A lone aspartate lay among the aromatic and aliphatic side chains at the heart of this helical site on LYR motif-containing protein 2 from Kickxellaceae. The binder was a nanobody, and both chains were numbered sequentially as shown.

Target sequence (possibly one domain of the protein): MHCTLRLATIAATKPPPLSFQQFIQRGKVIAMYRKYMRLTKRIPDKNDKREMRQWIRGDFDRYRSETDAQKIEVLLAQATRQYKEMESGMFSML

Starting nanobody: QVQLVESGGGLVQAGDSLRLSCAASGRTFSFYSMGWFRQALGKEREFVAVIMWIGGSTYYTDSVKGRFTISRDNAKNTVYLQMNSLKPEDTAVYYCARRNGFLALGLDDPELYDYWGQGTQVTVSS

In silico complex, binder last:
């Protein structure tokens, strides 16, 4: 059963103390989510923008189920690479 | 509602090549990562390849690296799988699938693909 926690509110539903590493890492995930959402503002078509924002939300919600700090760092690096590709290439295709 | 239709399968000999095509209907093909899965008789469906919608980054399962190439033609709403140096182990029904999401996370997880084609049979005889 998946927790229904949103990435924008990652801190909300399970209050055991986070390690310092987990706390910092949560901040990185939220910051990456915000970067992606900001990028979608550049999409001119309202329906494409809405669909893209839904995908971003879904992908980052799936990160929430991962608890291994090393795996999360790998996923953050992948998200950063995809962000650069999206920023440099995507908007020339729209 | 998206429809995916695979074609290009058939019976070939080991060492031969085949090119599979997947025609997609729907208005947002260029915004979706597209993948190929395969399912051999009596086995679970397994990931073969995916092409990301931005940048065209491609990812492959280890057993097909260097032999298979995924590509896409957004103008034709079509994704391709070029399969070279085919082996009997490649015998399977090949499915095209549309990925729900665009981050490189869980690329091999079939649950992250929301539309599937009906499949095309590839049979490789020795």
């Amino acid at each position: 059963m998946h927790c229904t926690l949103r990435l924008a509110t990652i801190a909300a539903t399970k209050p055991p103390p986070l390690s310092f590493q987990q706390f910092i890492q949560r901040g990185k995930v939220i910051a990456m989510y915000r970067k992606y959402m900001r990028l979608t503002k550049r999409i001119p078509d309202k329906n494409d923008k809405r669909e893209m924002r839904q995908w971003i939300r879904g992908d980052f919600d799936r990160y929430r189920s991962e608890t291994d700090a090393q795996k999360i760092e790998v996923l953050l690096a992948q998200a950063t690479r995809q962000y650069k590709e999206m920023e440099s290439g995507m908007f020339s295709m729209l | 509602q998206v429809q995916l239709v695979e074609s290009g399968g058939g019976l070939v000999q080991a060492g031969d090549s085949l090119r599979l095509s997947c025609a997609a209907s729907g208005r947002t093909f260029s915004f979706y990562s597209m993948g190929w899965f395969r399912q051999a008789l009596g086995k679970e469906r397994e990931f073969v390849a995916v092409i990301m919608w931005i940048g065209g980054s491609t990812y492959y399962t280890d057993s097909v690296k260097g032999r298979f190439t995924i590509s896409r033609d957004n103008a034709k709403n079509t994704v391709y799988l070029q399969m070279n140096s085919l082996k009997p182990e490649d015998t399977a029904v090949y499915y095209c699938a549309r990925r729900n999401g665009f981050l490189a996370l869980g690329l091999d997880d079939p649950e992250l693909y929301d539309y599937w084609g009906q499949g095309t049979q590839v049979t490789v005889s020795s």

All structures and outcomes described here came from computational prediction, and none from experiment.

Initially, the nanobody's CDR3 residues F102 and L103 made backbone hydrogen bonds to that aspartate, target D59. CDR1 faced target D48, E51 and W55, while CDR2 met M52, E85, M86 and M90. Each design was built on, and compared with, the current lead, which at first was the starting nanobody. All mutations were in the binder.

## Design 1: F102Y

Besides bonding to target D59, F102 packed against Y36, M52, W55, I56 and M86. Tyrosine in its place was predicted to be deleterious and was not kept. The complex could not be modelled confidently, but a hydroxyl may have been costly to bury in this largely nonpolar pocket.

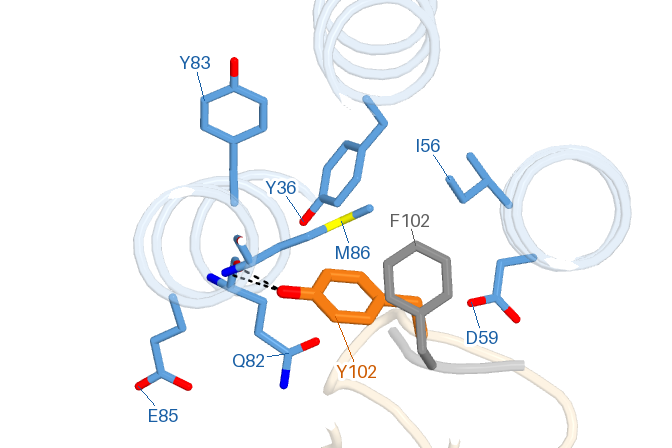
F102Y is shown near target Y36, I56, D59 and M86, with the old side chain gray, the new one orange and target residues blue, as in all close-ups. Dashes in these pictures mark polar contacts in a single prediction; the text counts only contacts that most of the models share.

## Design 2: Y32Q

In CDR1, Y32 hydrogen-bonded to target E51 and lay against E51 and W55. The mutation to glutamine was predicted to be neutral, and the lead was unchanged. Q32 touched only W55, suggesting that the bond to E51 contributed little.

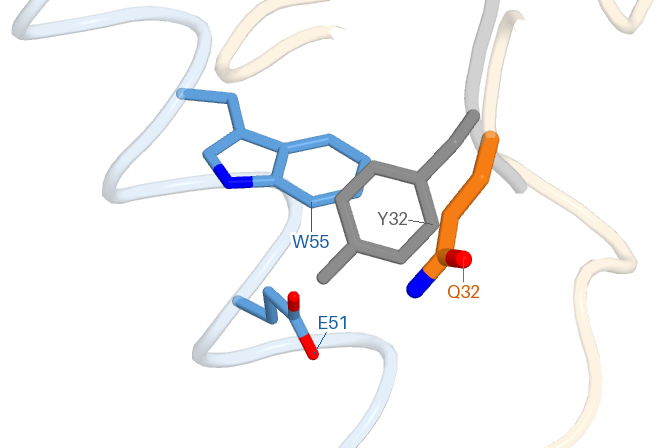
Y32Q is shown with target E51 and W55.

## Design 3: F102I and L103H

Both mutations fell in CDR3, where F102 occupied the pocket around target I56, and L103 contacted Y36, D59, F60 and A79. The pair ranked lower and was dropped. No reliable pose emerged. A polar histidine may have suited the leucine's surroundings poorly, although its effect could not be separated from that of the isoleucine.

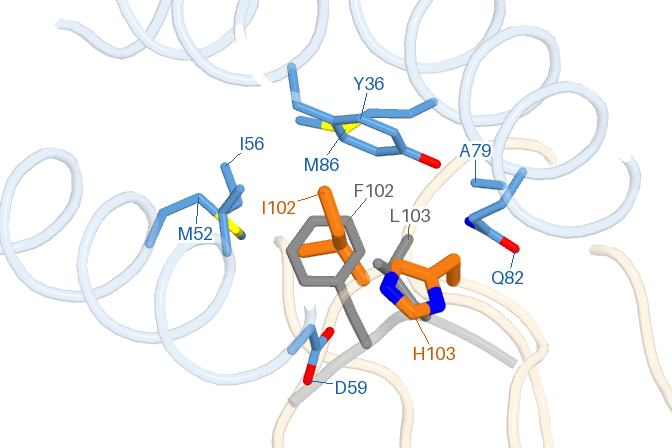
F102I and L103H are shown near target Y36, I56, D59 and A79.

## Design 4: L103F and L105N

L103, beside target Y36 and F60, was enlarged to phenylalanine, while L105, which rested on Y63 and L75, became asparagine. This design ranked about level with the current lead and did not replace it. Its binding geometry was uncertain, so the tie was weak evidence that either residue fitted.

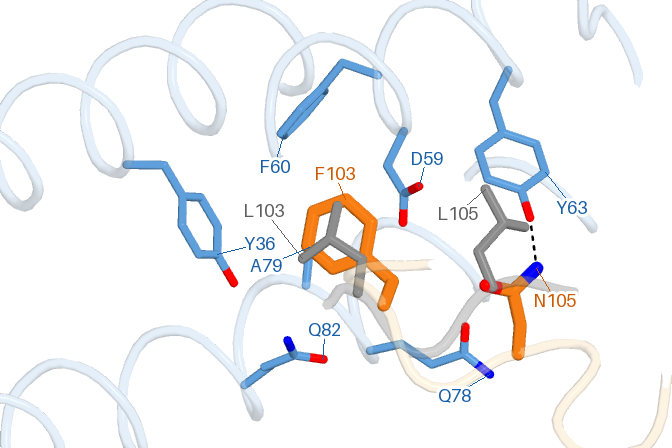
L103F and L105N are shown near target Y36, F60, Y63 and A79.

## Design 5: L105W

Here L105 alone was mutated, from a leucine touching target Y63 and L75 to tryptophan. The change was predicted to strengthen binding greatly, and the design became the current lead. W105 kept those neighbours, reached D59, F60, Q78 and A79, and hydrogen-bonded to the backbone of L75. The indole probably helped by covering more surface while supplying a hydrogen-bond donor that leucine lacked.

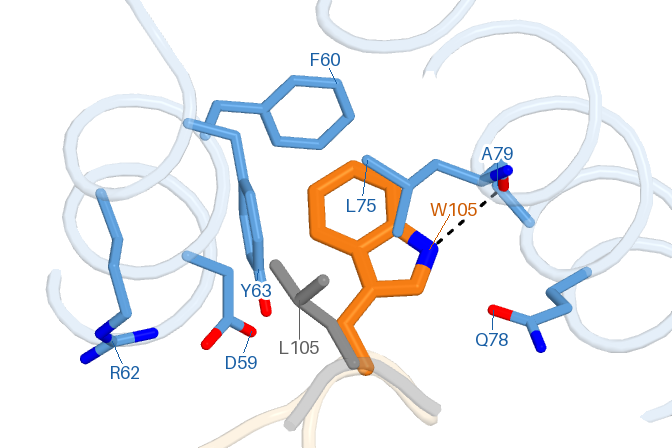
L105W is shown with target F60, Y63, L75, Q78 and A79.

## Design 6: F102V

In the current lead, F102 sat among target Y36, M52, W55, I56 and M86, with backbone bonds to D59 and Q82. Valine was expected to enhance affinity and was carried forward with W105. V102 kept the same partners, and binder I54 newly reached target M93. These contacts did not clearly explain the gain, though a smaller side chain may have let the loop settle more easily.

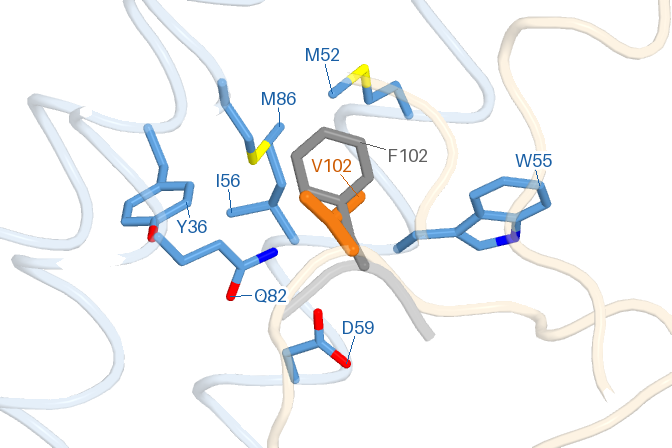
F102V is shown with target Y36, M52, W55, I56 and M86.

## Design 7: I54V, R99K and V102I

In CDR2, I54 touched target M86, G89, M90 and M93. In CDR3, R99 lay near the like-charged target R62, and V102 occupied its nonpolar pocket. Together, these conservative mutations were predicted to weaken binding, and none was retained. V54 contacted only E85 and M86, K99 grazed W55 and D59, and I102 lost Y36. Binder F31 and W105 picked up target M52 and Q78, respectively. Lost nonpolar packing at 54 or 102 may have outweighed those additions.

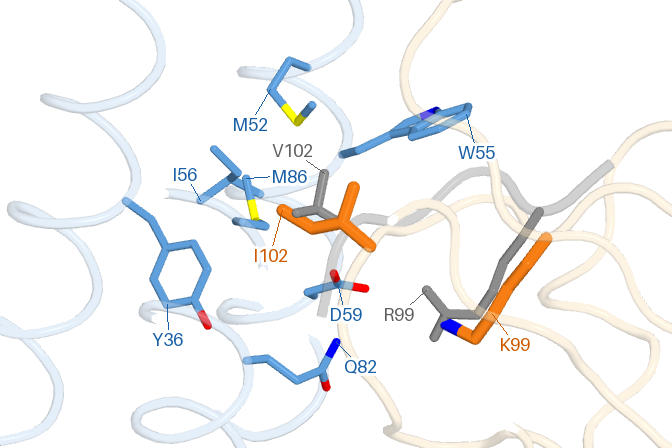
V102I and R99K are shown near target Y36, W55, I56 and D59.

## Design 8: W53F and W105T

Binder W53 rested on target M52, and W105 spanned D59, F60, Y63, L75 and A79. Making both smaller gave a design that ranked lower and was set aside. F53 added M86, and small gains appeared elsewhere, but T105 only brushed R62, L75 and Q78. The loss of packing at 105 was the likelier cause, although neither mutation was tested alone.

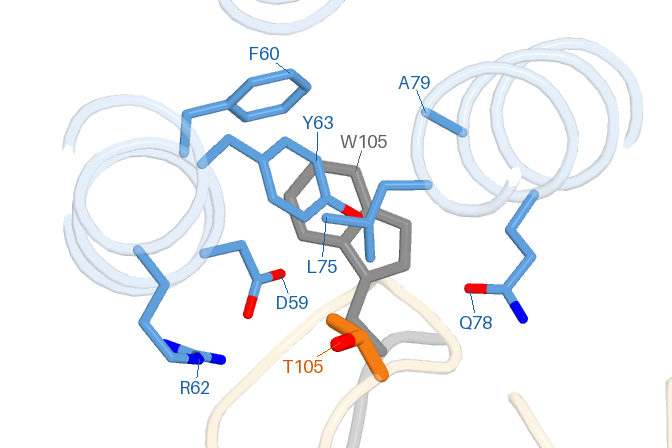
W105T is shown with target F60, Y63, L75 and Q78.

## Design 9: L103A and G106P

L103 contacted target Y36, D59, F60 and A79, whereas G106 scarcely reached Y63. The alanine and proline mutations were expected to reduce affinity sharply and were discarded. The model found no dependable pose. Trimming the leucine could have left a cavity, and proline could have blocked a loop conformation open to glycine.

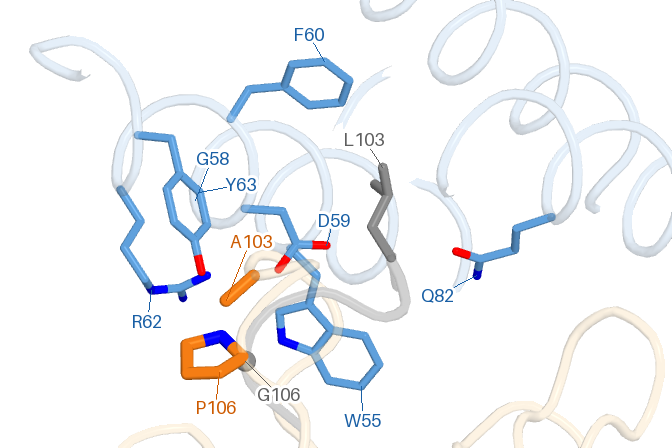
L103A and G106P are overlaid on the earlier design's pose, near target D59, F60 and Y63.

## Design 10: S57H and V102N

S57 in CDR2 hydrogen-bonded to target E85, while V102 was enclosed by Y36, M52, W55, I56 and M86. The double mutant ranked far lower, leaving the lead in place. Its pose was unresolved. Burying a polar amide at 102 was a plausible penalty, but disruption of the serine's bond may also have mattered.

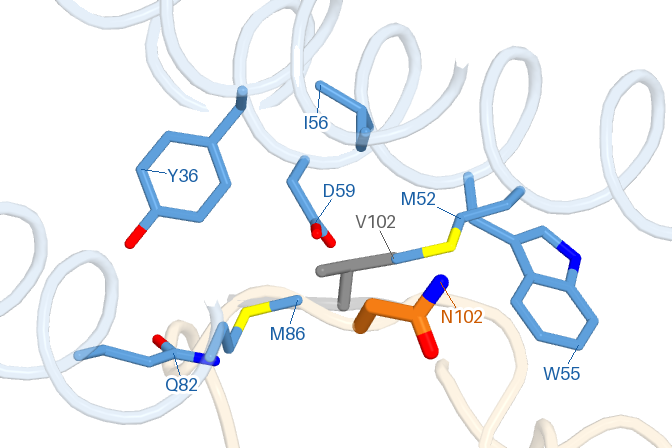
V102N is overlaid on the earlier design's pose, among target Y36, M52, I56 and M86.

## Design 11: G55N, G101R and W105I

Binder G55 lay at the fringe of target E85 and G89, and G101 at the fringe of target W55 and D59. W105 covered the patch around Y63 and L75. The combined mutations were predicted to be beneficial, and all three entered the current lead.

Binder N55 hydrogen-bonded to target E85, while binder S57 lost its bond to that residue. R101 packed against target G58 and D59, and I105 touched only L75 and Q78. Binder I54 shifted from target G89 and M93 toward E85, L103 reached Q82, and binder D114 approached the like-charged E51. New contacts at the former glycines may have offset the smaller footprint at 105, but no mutation could be credited individually.

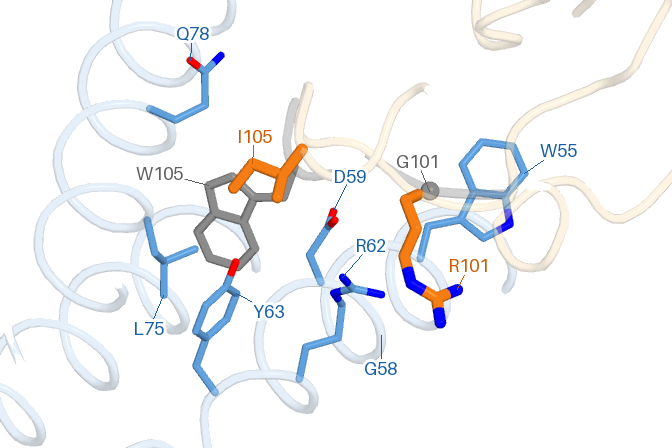
W105I and G101R are shown with target G58, D59, L75 and Q78.

## Design 12: I105F

I105, lying against target L75 and Q78, was exchanged for phenylalanine. This mutation was predicted to weaken binding, so isoleucine stayed. F105 left both partners for the charged D59 and R62. Given the earlier gain with tryptophan, size alone was an unlikely explanation. Losing L75, which leucine, isoleucine and tryptophan had all packed against, seemed more relevant.

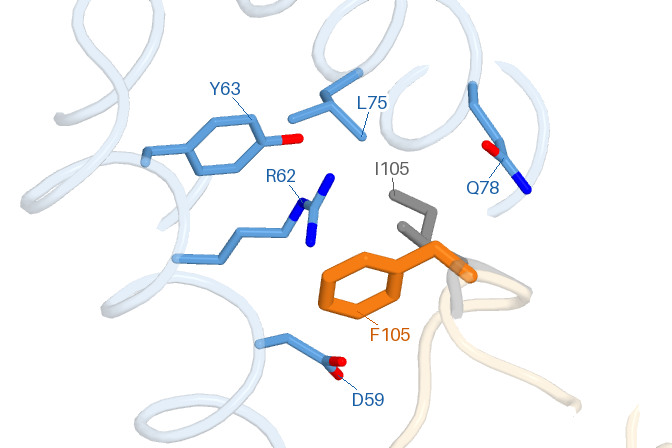
I105F is shown with target D59, R62, L75 and Q78.

## Design 13: W53F and I54F

In the current lead, W53 contacted target M52 and M86, and I54 contacted E85 and M86. With phenylalanine at both positions, the design ranked higher and took over as lead. F53 extended to M90 and F54 to Q82. Binder F31 also gained target I43, and V102 regained Y36 and M86, while L103 lost Q82. Flexible methionines pack well against aromatic rings, which may explain the benefit. W53F had also appeared in lower-ranking design 8, so its own contribution remained open.

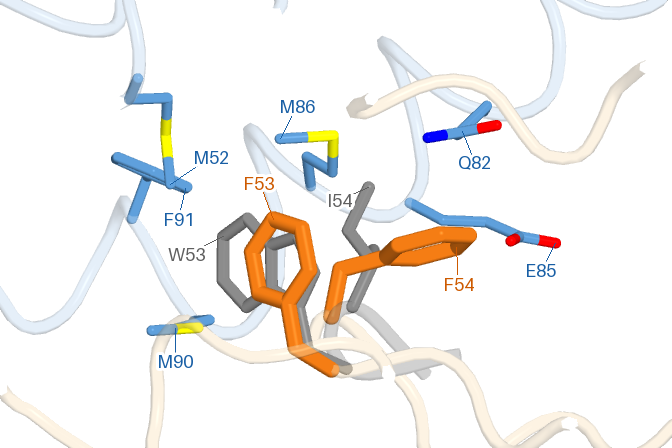
W53F and I54F are shown with target M52, Q82, M86 and M90.

## Design 14: F31D and V102M

F31 in CDR1 now nestled among target I43, D48, M52 and M90, and V102 touched Y36, W55, I56 and M86. This pair of mutations was predicted to be strongly deleterious and was not adopted. D31 barely reached M52 and W55, and binder T28 lost its hydrogen bond to target D48. M102 traded W55 for M52 and kept its backbone bonds, and binder D109 gained a salt bridge to target R62. Suspicion fell mainly on the aspartate, which gave up nonpolar packing and brought negative charge to an acidic region.

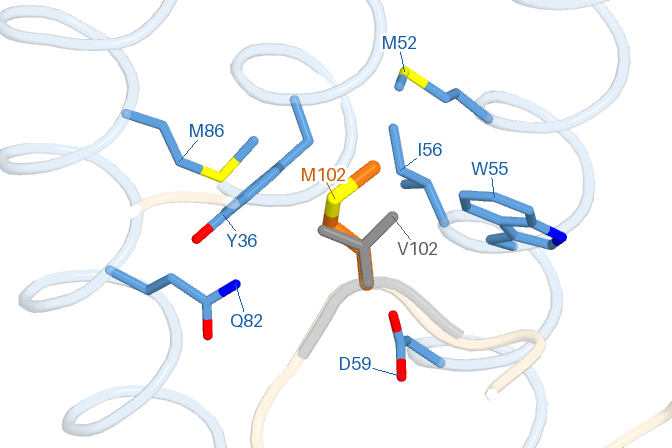
V102M is shown with target Y36, M52, W55, I56 and M86.

## Design 15: F31K

F31, with its contacts to target I43, D48, M52 and M90, was next mutated alone. Lysine was expected to reduce affinity substantially, and phenylalanine was retained. K31 formed salt bridges with D48 and E51 but lost I43 and both methionines. Binder R27 also lost target D45 and N47, and R98 lost W55, although N100 and I105 gained some packing. Complementary charge apparently could not replace the ring's hydrophobic contacts, as exposed salt bridges often yield little net energy.

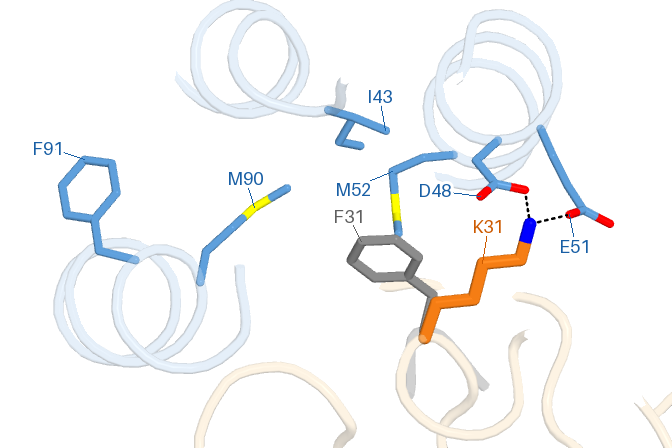
F31K is shown with target I43, D48, E51, M52 and M90.

## Design 16: V102L

V102, in contact with target Y36, W55, I56 and M86, was lengthened to leucine. No appreciable change in affinity was predicted, and valine remained. L102 exchanged W55 for M52 and preserved the backbone bonds to D59 and Q82, suggesting that the pocket accommodated either aliphatic shape.

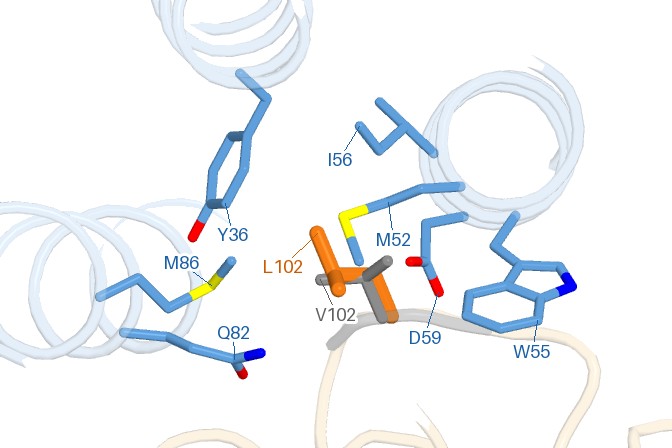
V102L is shown with target Y36, M52, W55, I56 and M86.

## Design 17: I105L

The mutation of I105, which touched target L75 and Q78, restored the starting leucine. It was predicted to be neutral and was not carried forward. L105 had the same partners, and binder F31 additionally reached target L94. The two isomers seemed interchangeable in this background.

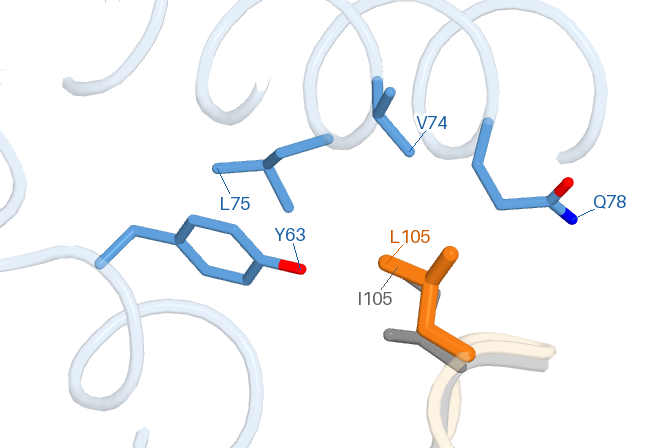
I105L is shown with target Y63, L75 and Q78.

## Design 18: L103D

L103 packed against target Y36, D59, F60 and A79, with a backbone bond to D59. Aspartate ranked far lower and was rejected. No trustworthy pose was obtained, but a carboxylate here would probably have been both shielded from water and repelled by D59.

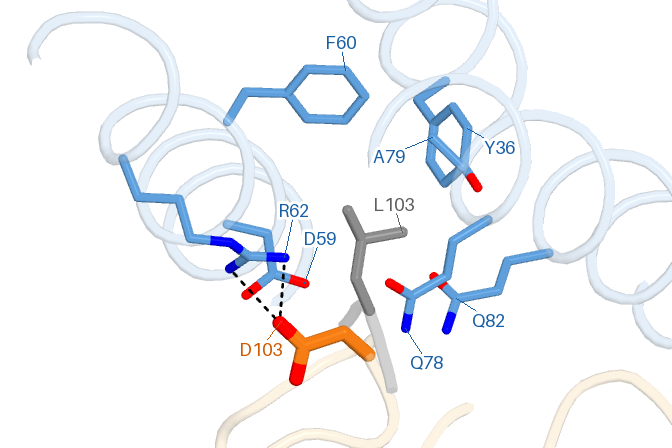
L103D is shown near target Y36, D59, F60 and A79.

## Final design and preferences of the site

Design 13 was the best overall. It ranked far higher than the starting nanobody and had a confidently predicted interface, carrying W53F, I54F, G55N, G101R, F102V and L105I.

Final nanobody: QVQLVESGGGLVQAGDSLRLSCAASGRTFSFYSMGWFRQALGKEREFVAVIMFFNGSTYYTDSVKGRFTISRDNAKNTVYLQMNSLKPEDTAVYYCARRNRVLAIGLDDPELYDYWGQGTQVTVSS

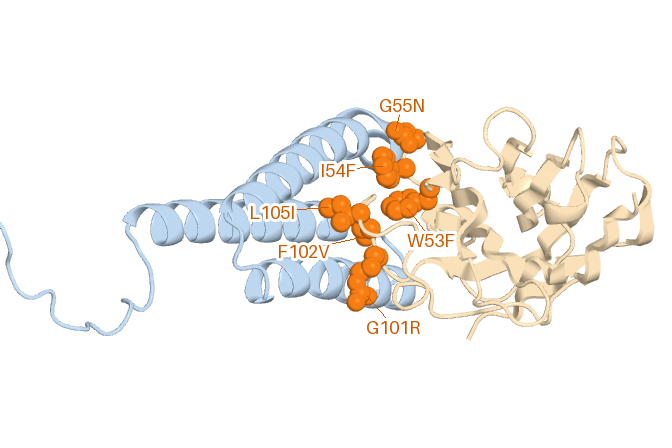
The whole final complex is shown with the target pale blue, the binder pale orange and side chains that differ from the start as orange spheres.

The predictions favored a hydrophobic CDR3 tip held by backbone hydrogen bonds to target D59 and Q82. Binder position 102 suited valine or leucine in the pocket around target Y36, I56 and M86, and position 103 suited leucine against Y36, F60 and A79. Position 105 did best with side chains that packed on target L75: tryptophan far outranked leucine early on, and isoleucine and leucine were equivalent later.

Around this core, the predictions favored phenylalanines at binder positions 31, 53 and 54, covering target I43, M52, M86 and M90. Binder N55 and R101, facing the acidic E85 and D59, were supported only as part of a combined change. Salt bridges from binder R27 to target D45 and D48, and from R98 to E51, lined the edge, although no mutation tested them directly.

The predictions disfavored charge at binder positions 31 and 103, tyrosine at 102 and phenylalanine at 105. Asparagine at 102, histidine or alanine at 103, threonine at 105 and proline at 106 were also suspect, but appeared only alongside other mutations. Overall, the modelled site favored well-fitted nonpolar packing, even where a salt bridge was available in exchange.